Tuning an antibody Fv against an HTH cro/C1-type domain-containing protein

The starting design is an antibody Fv whose heavy and light chains both rest on the helices and loops of its target, an HTH cro/C1-type domain-containing protein. None of these binders was made or tested; structures and outcomes alike are computed.

Target: MAISYKPLWHLLVEREMNKEDLKGAANITSNIVSRMSKNSYVNLESLEKICLALDCRIEDVIEIHRNEVE

Starting design: VH: QVQLQESGPGLVKPSQTLSLTCSFSGFSEPFSRISAGWIRQPSGKGLEWLAYINANGWPQYNPSLKSRLTISKDTSKNQVSLKITSVTAADTAVYFCARSRQQYYDYWGQGTLVTVSS VL: DIQMTQSTSSLSASVGDRVTITCRASQRISNKLAWYQQKPGKAVKLLIYYASSLYSGVPSRFSGSGSGTDYTLTISSLQQEDFATYFCQQFKARPQTFGQGTKLEIK

Folding the sequences together gives this model.
């Protein structure tokens, strides 16, 4: 997968939040969190909710890699 | 004309609860999407971050005061409120509310002085 | 907690001077730093966000620089209205913290 949510997980650590806190703060479903944990795609609306809830930039949530090995 | 206006009691007795309200007006952004914080400044001293609330009403608090603080957001009134319980003279300060942008603050109220005195 | 230190509490300067104000973080903050201006009786104003981005409506004589733990605010040609107190703020980690301020006074 070219997308990584590693920035998001680091941000949660800095904010002393867990994934349950993220769901409550951003009003997103367990399915969305599960997909991000597997570096699967989520819709832009979910990313918007996360950025507004954490009051952060999109680069604080995702990064894009050129993945040469799948 | 964008405006944040703090409102508070001016004078509070020790051990009582201090209640502050911040009214938002003139923003083109819907209030439901606004996040905000409270910052205070004792006379002649620096700024101290107290609390933050996101657009959805999810709060964060300064750990040093967390047990005494409650921040809330009332979308029907376009207001953000802060309560501080069990106040002492150390809580005497000018209290500012401010709109948050990615955890920095781009619009501030003019502040309201709260004095804690018997 | 991340401590923000402004080593100079007061600075005297004349109109037209180039002024630098410094801010040091106790740990790396990934450029998550803002600069503010405070004048008595007036609302605090945001000048710089993300260490170097100029906020809309702020005069171009203001600039920010730095990385890691060391950050500076520069006023390239000081104006009469620039005499104020200047604060840095880190927003990398909770709790958010401010420097103690640097008061810029007329010489």
């Amino acid at each position: 997968m070219a997308i990584s949510y590693k920035p998001l997980w680091h941000l949660l650590v800095e904010r002393e939040m867990n994934k349950e806190d993220l769901k409550g703060a951003a009003n997103i479903t367990s399915n969305i969190v599960s997909r991000m944990s597997k570096n699967s795609y989520v819709n832009l609306e979910s990313l918007e909710k996360i950025c507004l809830a954490l009051d952060c930039r999109i680069e604080d949530v995702i990064e894009i890699h050129r993945n040469e090995v799948e | 004309q964008v405006q944040l206006q703090e409102s508070g009691p001016g004078l509070v007795k020790p051990s009582q609860t201090l209640s502050l309200t911040c009214s938002f007006s003139g923003f083109s952004e819907p209030f439901s999407r606004i996040s905000a914080g409270w910052i205070r400044q004792p006379s002649g001293k620096g700024l101290e971050w107290l609390a933050y609330i996101n657009a959805n009403g999810w709060p964060q608090y300064n750990p040093s005061l967390k047990s005494r603080l409650t921040i809330s957001k009332d979308t029907s009134k376009n207001q953000v409120s802060l309560k501080i319980t069990s106040v002492t003279a150390a809580d005497t300060a000018v209290y500012f509310c401010a709109r948050s942008r990615q955890q920095y603050y781009d619009y501030w109220g003019q502040g309201t002085l709260v004095t804690v005195s018997s | 907690d991340i401590q923000m230190t402004q080593s100079t509490s007061s600075l005297s300067a004349s109109v037209g001077d180039r002024v630098t104000i410094t801010c040091r973080a106790s740990q790396r903050i990934s450029n998550k730093l803002a600069w503010y201006q405070q004048k008595p009786g007036k609302a605090v104003k945001l000048l710089i966000y993300y260490a170097s981005s100029l906020y809309s409506g702020v005069p171009s004589r203001f600039s920010g620089s730095g990385s890691g733990t060391d950050y500076t605010l520069t006023i390239s040609s000081l104006q009469q209205e620039d005499f104020a107190t200047y604060f840095c703020q880190q927003f990398k980690a909770r709790p958010q913290t401010f420097g103690q301020g640097t008061k810029l006074e007329i010489k």

H: and L: mark the binder's heavy and light chains, and residues without a prefix belong to the target. Numbering is sequential along each chain.

CDR-H2 lies against the helices bearing Ala25 and Ala53, while CDR-H3 meets Arg15 and the loop from Asp55 to Arg57. The light chain reaches Glu14, Arg57 and Asp60. Each step makes one mutation in the running best, initially the starting design.

1. Problem: In CDR-H2, H:Asn56 hydrogen-bonds to the backbone of Ala25. Where does phenylalanine in place of H:Asn56 land relative to the running best? Solution: On par in the prediction, so asparagine stays. The ring lies against Ala26, Lys49, Leu52 and Ala53, and this packing may offset the lost hydrogen bond.

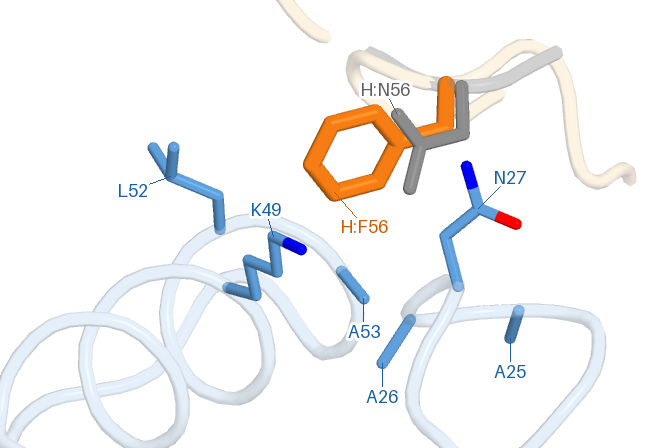
Phenylalanine (orange) in place of H:Asn56 (gray), with target residues including Ala25, Ala26, Lys49, Leu52 and Ala53 in blue. In every panel, a dashed line is a polar contact in that particular model; the text counts only contacts that most of the models share.

2. Problem: In CDR-H3, H:Gln103 rests against Arg15, and its backbone hydrogen-bonds to Asp55. What verdict would you give glycine in its place? Solution: Neutral; predicted binding is flat, and glutamine stays. Glycine bonds backbone to backbone with Asp55, which gains a bond from H:Tyr52 and loses one from H:Gln102. The glutamine side chain seems to add little.

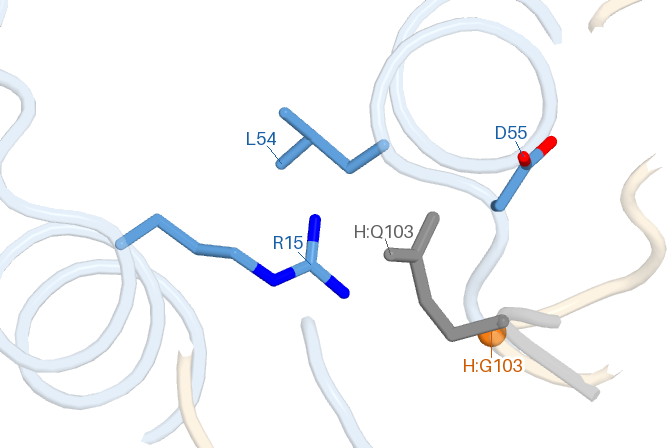
Glycine in place of H:Gln103, near Arg15, Leu54 and Asp55.

3. Problem: In CDR-H1, H:Arg33 forms a salt bridge with Glu48. Is binding preserved with glutamate in its place? Solution: Yes, essentially, as modelled, and the running best stands. Glutamate makes no lasting contact, and H:Ser35 loses its hydrogen bond to Asp55, while L:Arg94 pairs with Glu16. Tolerance of a charge reversal suggests the original bridge matters little.

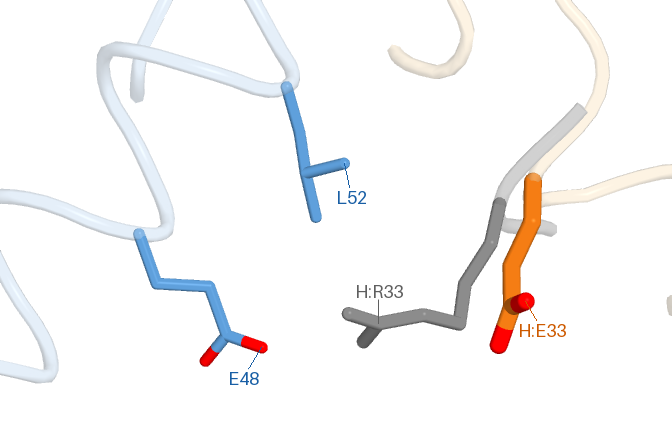
Glutamate in place of H:Arg33, with Glu48 and Leu52.

4. Problem: In CDR-H2, H:Asn54 hydrogen-bonds to the backbones of Ala25 and Ala53 and leans on Ala53. How does valine in its place affect recognition of the target? Solution: Predicted recognition looks essentially the same, and asparagine stays. Valine only grazes Ala53 and Asp55, and H:Ser35 loses its bond to Asp55. The contacts do not explain why these losses are tolerated.

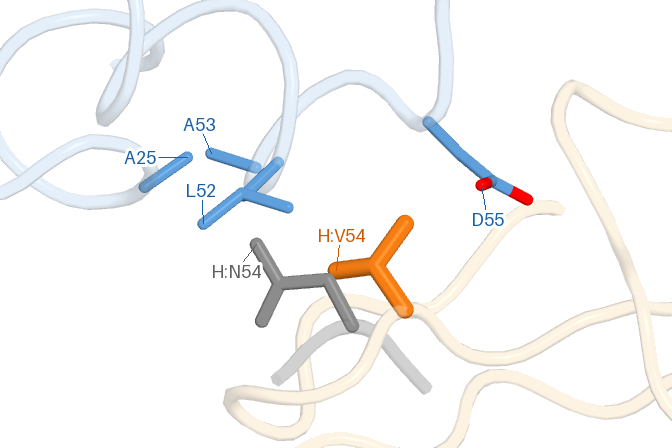
Valine in place of H:Asn54, near Ala25, Ala53 and Asp55.

5. Problem: Return to H:Arg33 and its bridge with Glu48. Does lysine in its place affect binding? Solution: It doesn't appear to in the prediction, so arginine stays. Lysine keeps the charge but finds no steady partner. H:Tyr52 gains a bond to Asp55, the backbones of H:Gln102 and H:Gln103 lose theirs, and H:Gln102 leaves Arg57. Again the bridge looks dispensable.

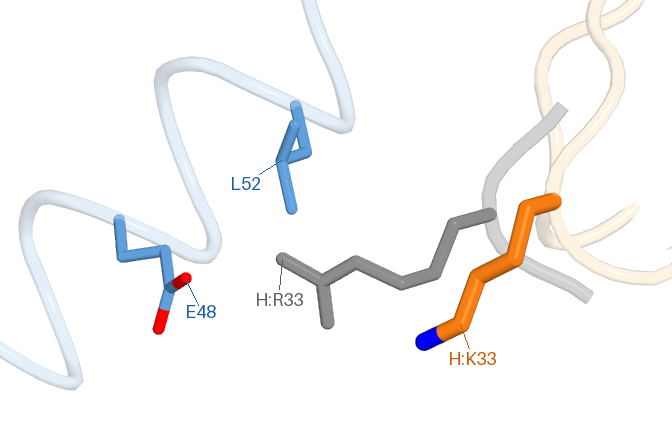
Lysine in place of H:Arg33, with Glu48 and Leu52.

6. Problem: H:Gln103 touches Arg15 and bonds to Asp55. Evaluate arginine in its place: better binder, worse binder, or equivalent? Solution: Equivalent, as computed, and not adopted. Arginine lies against Asp55 and the like-charged Arg15. Asp55 trades bonds from H:Ser35 and H:Gln102 for one from H:Tyr52. New links from H:Gln60 to the Arg15 backbone and from L:Arg94 to Glu16 may balance any repulsion.

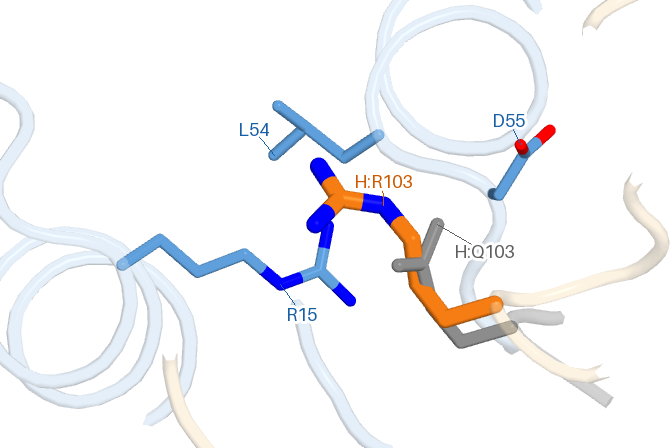
Arginine in place of H:Gln103, near Arg15, Leu54 and Asp55.

7. Problem: In CDR-H2, H:Tyr52 sits against Asp55. Where does threonine in its place land relative to the running best? Solution: On par in predicted binding, so tyrosine stays. Threonine makes no lasting contact. H:Ser35 and H:Asn54 lose their bonds to Asp55 and Ala25 respectively, and L:Lys92 loses its packing against Glu14. Perhaps in compensation, H:Gln60 meets Arg15 and L:Arg94 pairs with Glu16.

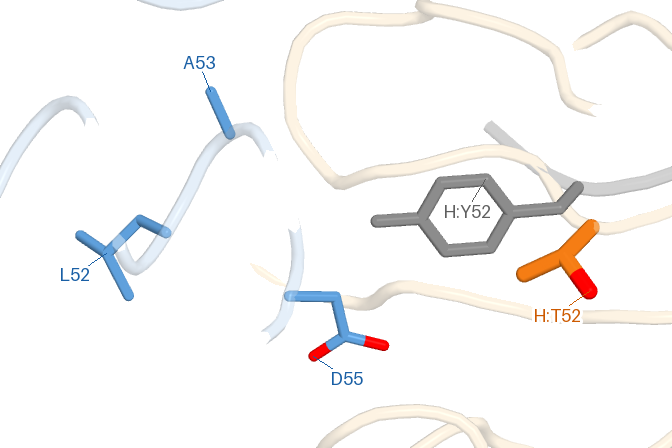
Threonine in place of H:Tyr52, with Leu52, Ala53 and Asp55.

8. Problem: In CDR-L3, L:Arg94 brushes the helical residues Glu14 and Arg15. What verdict would you give tyrosine in its place? Solution: Favourable; predicted binding goes up sharply, and this becomes the running best. Tyrosine lies against Arg15 and bonds backbone to backbone with Glu14, while H:Gln60 bonds to the Arg15 backbone. A neutral aromatic ring probably suits Arg15 better than another positive charge does.

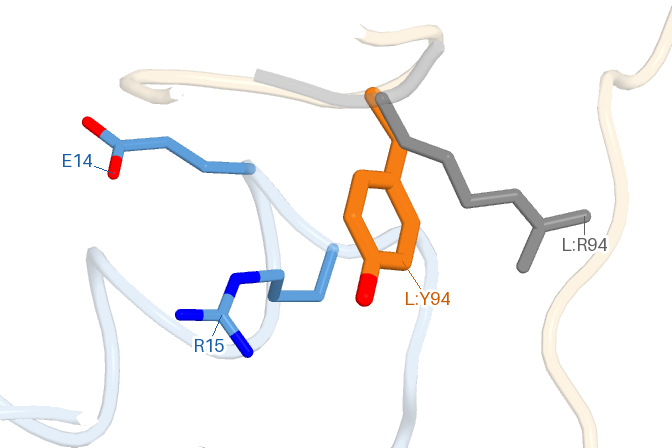
Tyrosine in place of L:Arg94, beside Glu14 and Arg15.

9. Problem: In CDR-H3, H:Gln102 now touches Asp55 and Cys56 and hydrogen-bonds to Arg57. Is binding preserved with glutamate in its place? Solution: Preserved and improved in the prediction, so the mutation is carried forward. Glutamate packs and forms a salt bridge with Arg57, and its backbone bonds to Asp55, though H:Tyr52 eases off Asp55. The likely benefit is a complementary charge on a side chain of nearly the same shape.

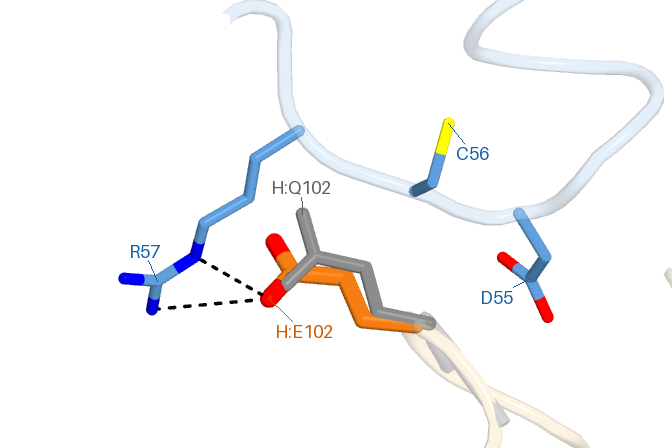
Glutamate in place of H:Gln102, near Asp55, Cys56 and Arg57.

10. Problem: L:Tyr94 rests on Arg15 and shares a backbone hydrogen bond with Glu14. Can you work out how serine in its place affects recognition? Solution: Predicted recognition suffers, and tyrosine stays. Serine keeps those contacts, but H:Gln60 loses its bond to Arg15. A small side chain presumably covers less of the arginine than a ring does.

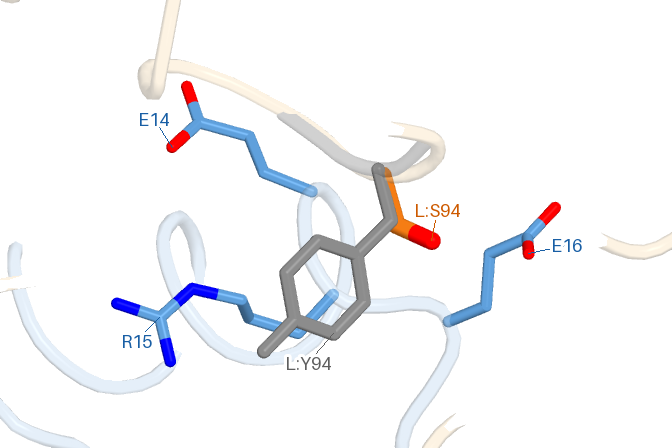
Serine in place of L:Tyr94, near Glu14, Arg15 and Glu16.

11. Problem: H:Glu102 pairs with Arg57 and bonds through its backbone to Asp55. Tell me whether serine in its place affects binding. Solution: It seems to: modelled binding weakens greatly, so glutamate stays. The backbone bond survives, but the salt bridge and packing with Arg57 vanish. Serine apparently lacks both the reach of glutamine or glutamate and the latter's charge.

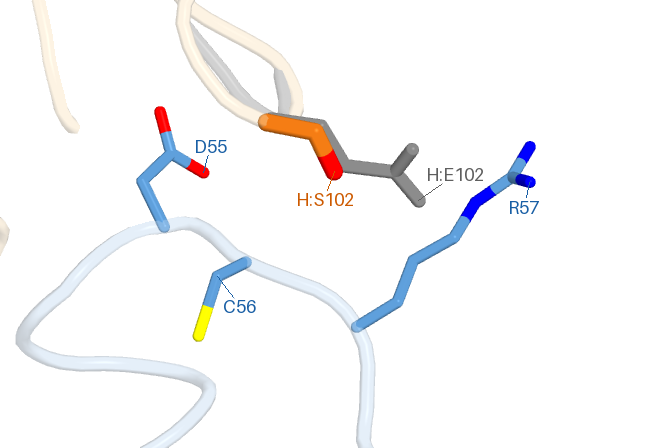
Serine in place of H:Glu102, near Asp55, Cys56 and Arg57.

12. Problem: In CDR-H2, H:Ala55 has no lasting contact with the target. Evaluate leucine in its place: better binder, worse binder, or equivalent? Solution: A better binder by prediction, and the new running best. Leucine reaches Leu52 and Ala53, although H:Ser35 loses its bond to Asp55. Covering this nonpolar patch of helix probably accounts for the gain.

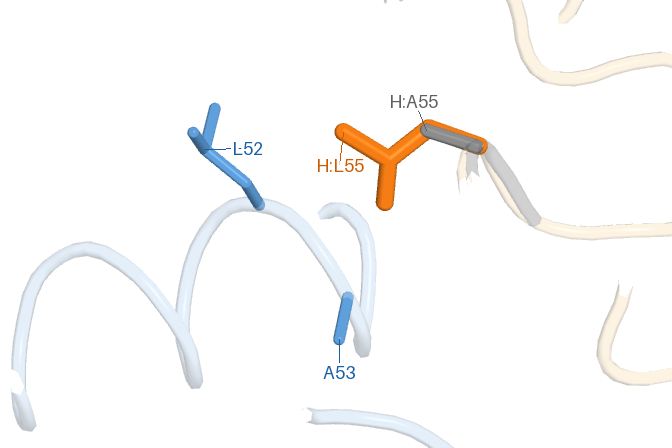
Leucine in place of H:Ala55, beside Leu52 and Ala53.

13. Problem: H:Leu55 lies against Leu52 and Ala53. Where does valine in its place land relative to the running best? Solution: On par, as computed, and leucine stays. Valine packs only against Leu52, while H:Ser35 regains its bond to Asp55. A nonpolar side chain long enough to reach Leu52 may be sufficient.

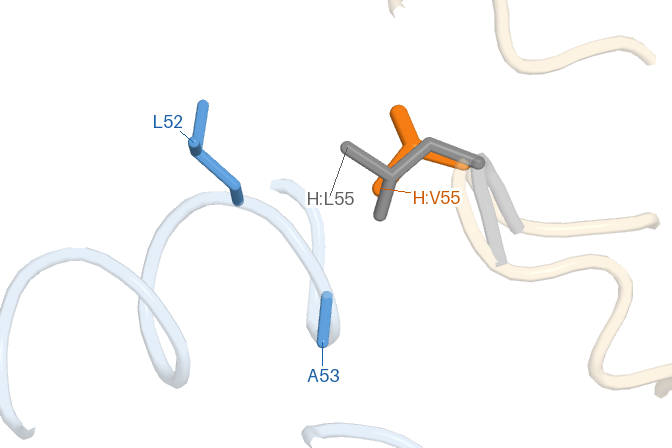
Valine in place of H:Leu55, beside Leu52 and Ala53.

14. Problem: H:Tyr52 now only skims Ala53 and Asp55. What verdict would you give leucine in its place? Solution: Unfavourable; predicted binding falls steeply, and tyrosine stays. Leucine has no steady contact. H:Gln60 gives up its bond to Arg15 and settles against Met17, while H:Gln103 bonds to the Leu54 backbone. Direct contacts do not explain so large a loss. Since threonine is tolerated in step 7, the cause may lie in leucine's shape or in the changed surroundings.

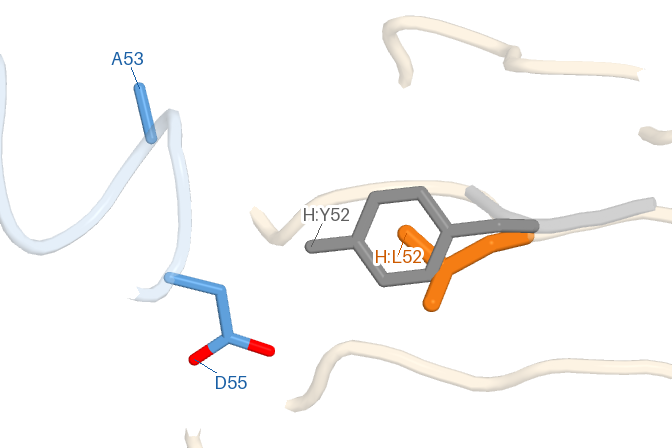
Leucine in place of H:Tyr52, with Ala53 and Asp55.

15. Problem: In CDR-H2, H:Trp58 spans Asp21, Gly24 and Ala25 along a helix. Is binding preserved with serine in its place? Solution: No, the prediction has it reduced, so tryptophan stays. Serine touches only Ala25, and H:Gln60 loses its bond to Arg15. Glycine and alanine leave a shallow helix face that a broad ring probably covers well.

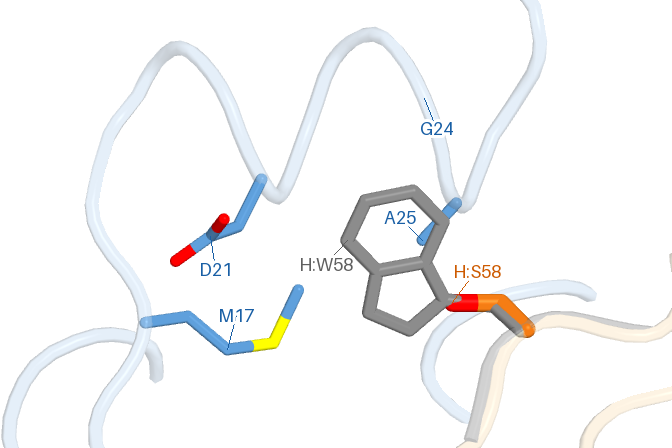
Serine in place of H:Trp58, with Met17, Asp21, Gly24 and Ala25.

16. Problem: Stay with H:Trp58 on Asp21, Gly24 and Ala25. What does asparagine in its place do to recognition? Solution: Modelled recognition suffers, and the running best stands. Although larger than serine, asparagine also reaches only Ala25, and the H:Gln60 bond to Arg15 is again lost. Both results point to a need for the ring's wide surface.

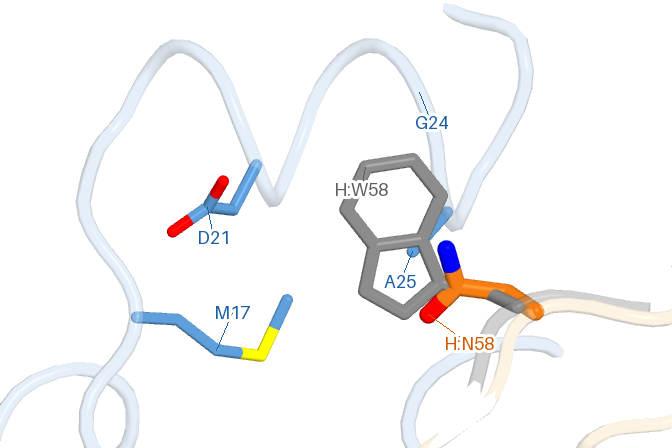
Asparagine in place of H:Trp58, with Met17, Asp21, Gly24 and Ala25.

17. Problem: L:Tyr94 bonds to the Glu14 backbone and lies on the positively charged Arg15. Tell me whether glutamate in its place affects binding. Solution: It seems to: predicted binding weakens, so tyrosine stays. Glutamate keeps the same contacts and H:Gln103 adds packing against Asp55, so the contacts alone do not explain the drop. As with serine, the missing ring may matter, and the acidic Glu14 and Glu16 nearby could repel the new charge.

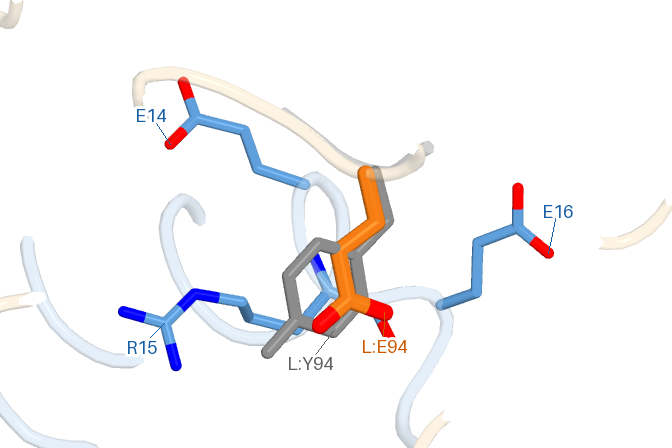
Glutamate in place of L:Tyr94, near Glu14, Arg15 and Glu16.

18. Problem: H:Asn56 still hydrogen-bonds to the Ala25 backbone. Evaluate valine in its place: better binder, worse binder, or equivalent? Solution: A worse binder, as computed, and asparagine stays. Valine merely brushes Ala25. It seems to give up the hydrogen bond without the compensating packing that phenylalanine finds in step 1.

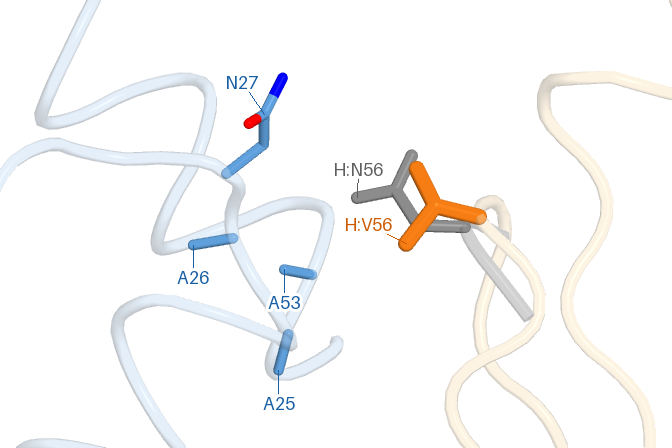
Valine in place of H:Asn56, with Ala25, Ala26, Asn27 and Ala53.

The best design overall comes from step 12. It carries tyrosine in place of L:Arg94, glutamate in place of H:Gln102 and leucine in place of H:Ala55. It is predicted to bind far better than the starting design, and its interface is modelled with confidence.

Final design: VH: QVQLQESGPGLVKPSQTLSLTCSFSGFSEPFSRISAGWIRQPSGKGLEWLAYINLNGWPQYNPSLKSRLTISKDTSKNQVSLKITSVTAADTAVYFCARSREQYYDYWGQGTLVTVSS VL: DIQMTQSTSSLSASVGDRVTITCRASQRISNKLAWYQQKPGKAVKLLIYYASSLYSGVPSRFSGSGSGTDYTLTISSLQQEDFATYFCQQFKAYPQTFGQGTKLEIK

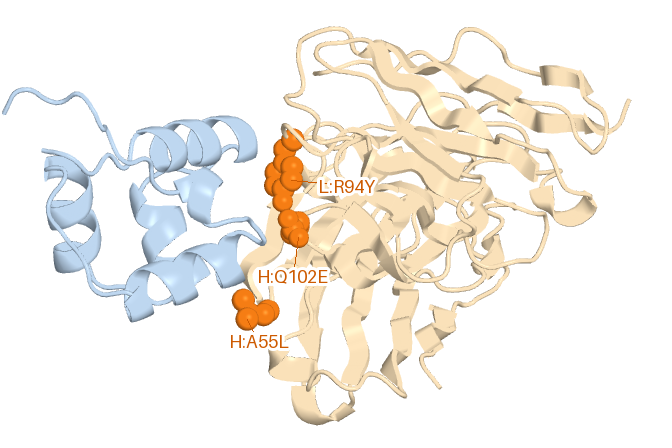
The whole final complex, with the target pale blue, the binder pale orange and the side chains that differ from the start as orange spheres.

What does this target want from a binder? The predictions favor an aromatic ring at L:94 against Arg15, and an acidic side chain at H:102 long enough to pair with Arg57. In CDR-H2 they favor leucine or valine at H:55 against Leu52, and a broad ring at H:58 across Asp21, Gly24 and Ala25. At H:56, they accept either a hydrogen bond to the Ala25 backbone or a ring large enough to pack instead. H:33, H:54 and H:103 tolerate the mutations tried, at least in the starting design.

The predictions argue against arginine, serine or glutamate at L:94, serine at H:102, small polar residues at H:58 and valine at H:56. They also favor keeping tyrosine over leucine at H:52, however lightly it touches the target.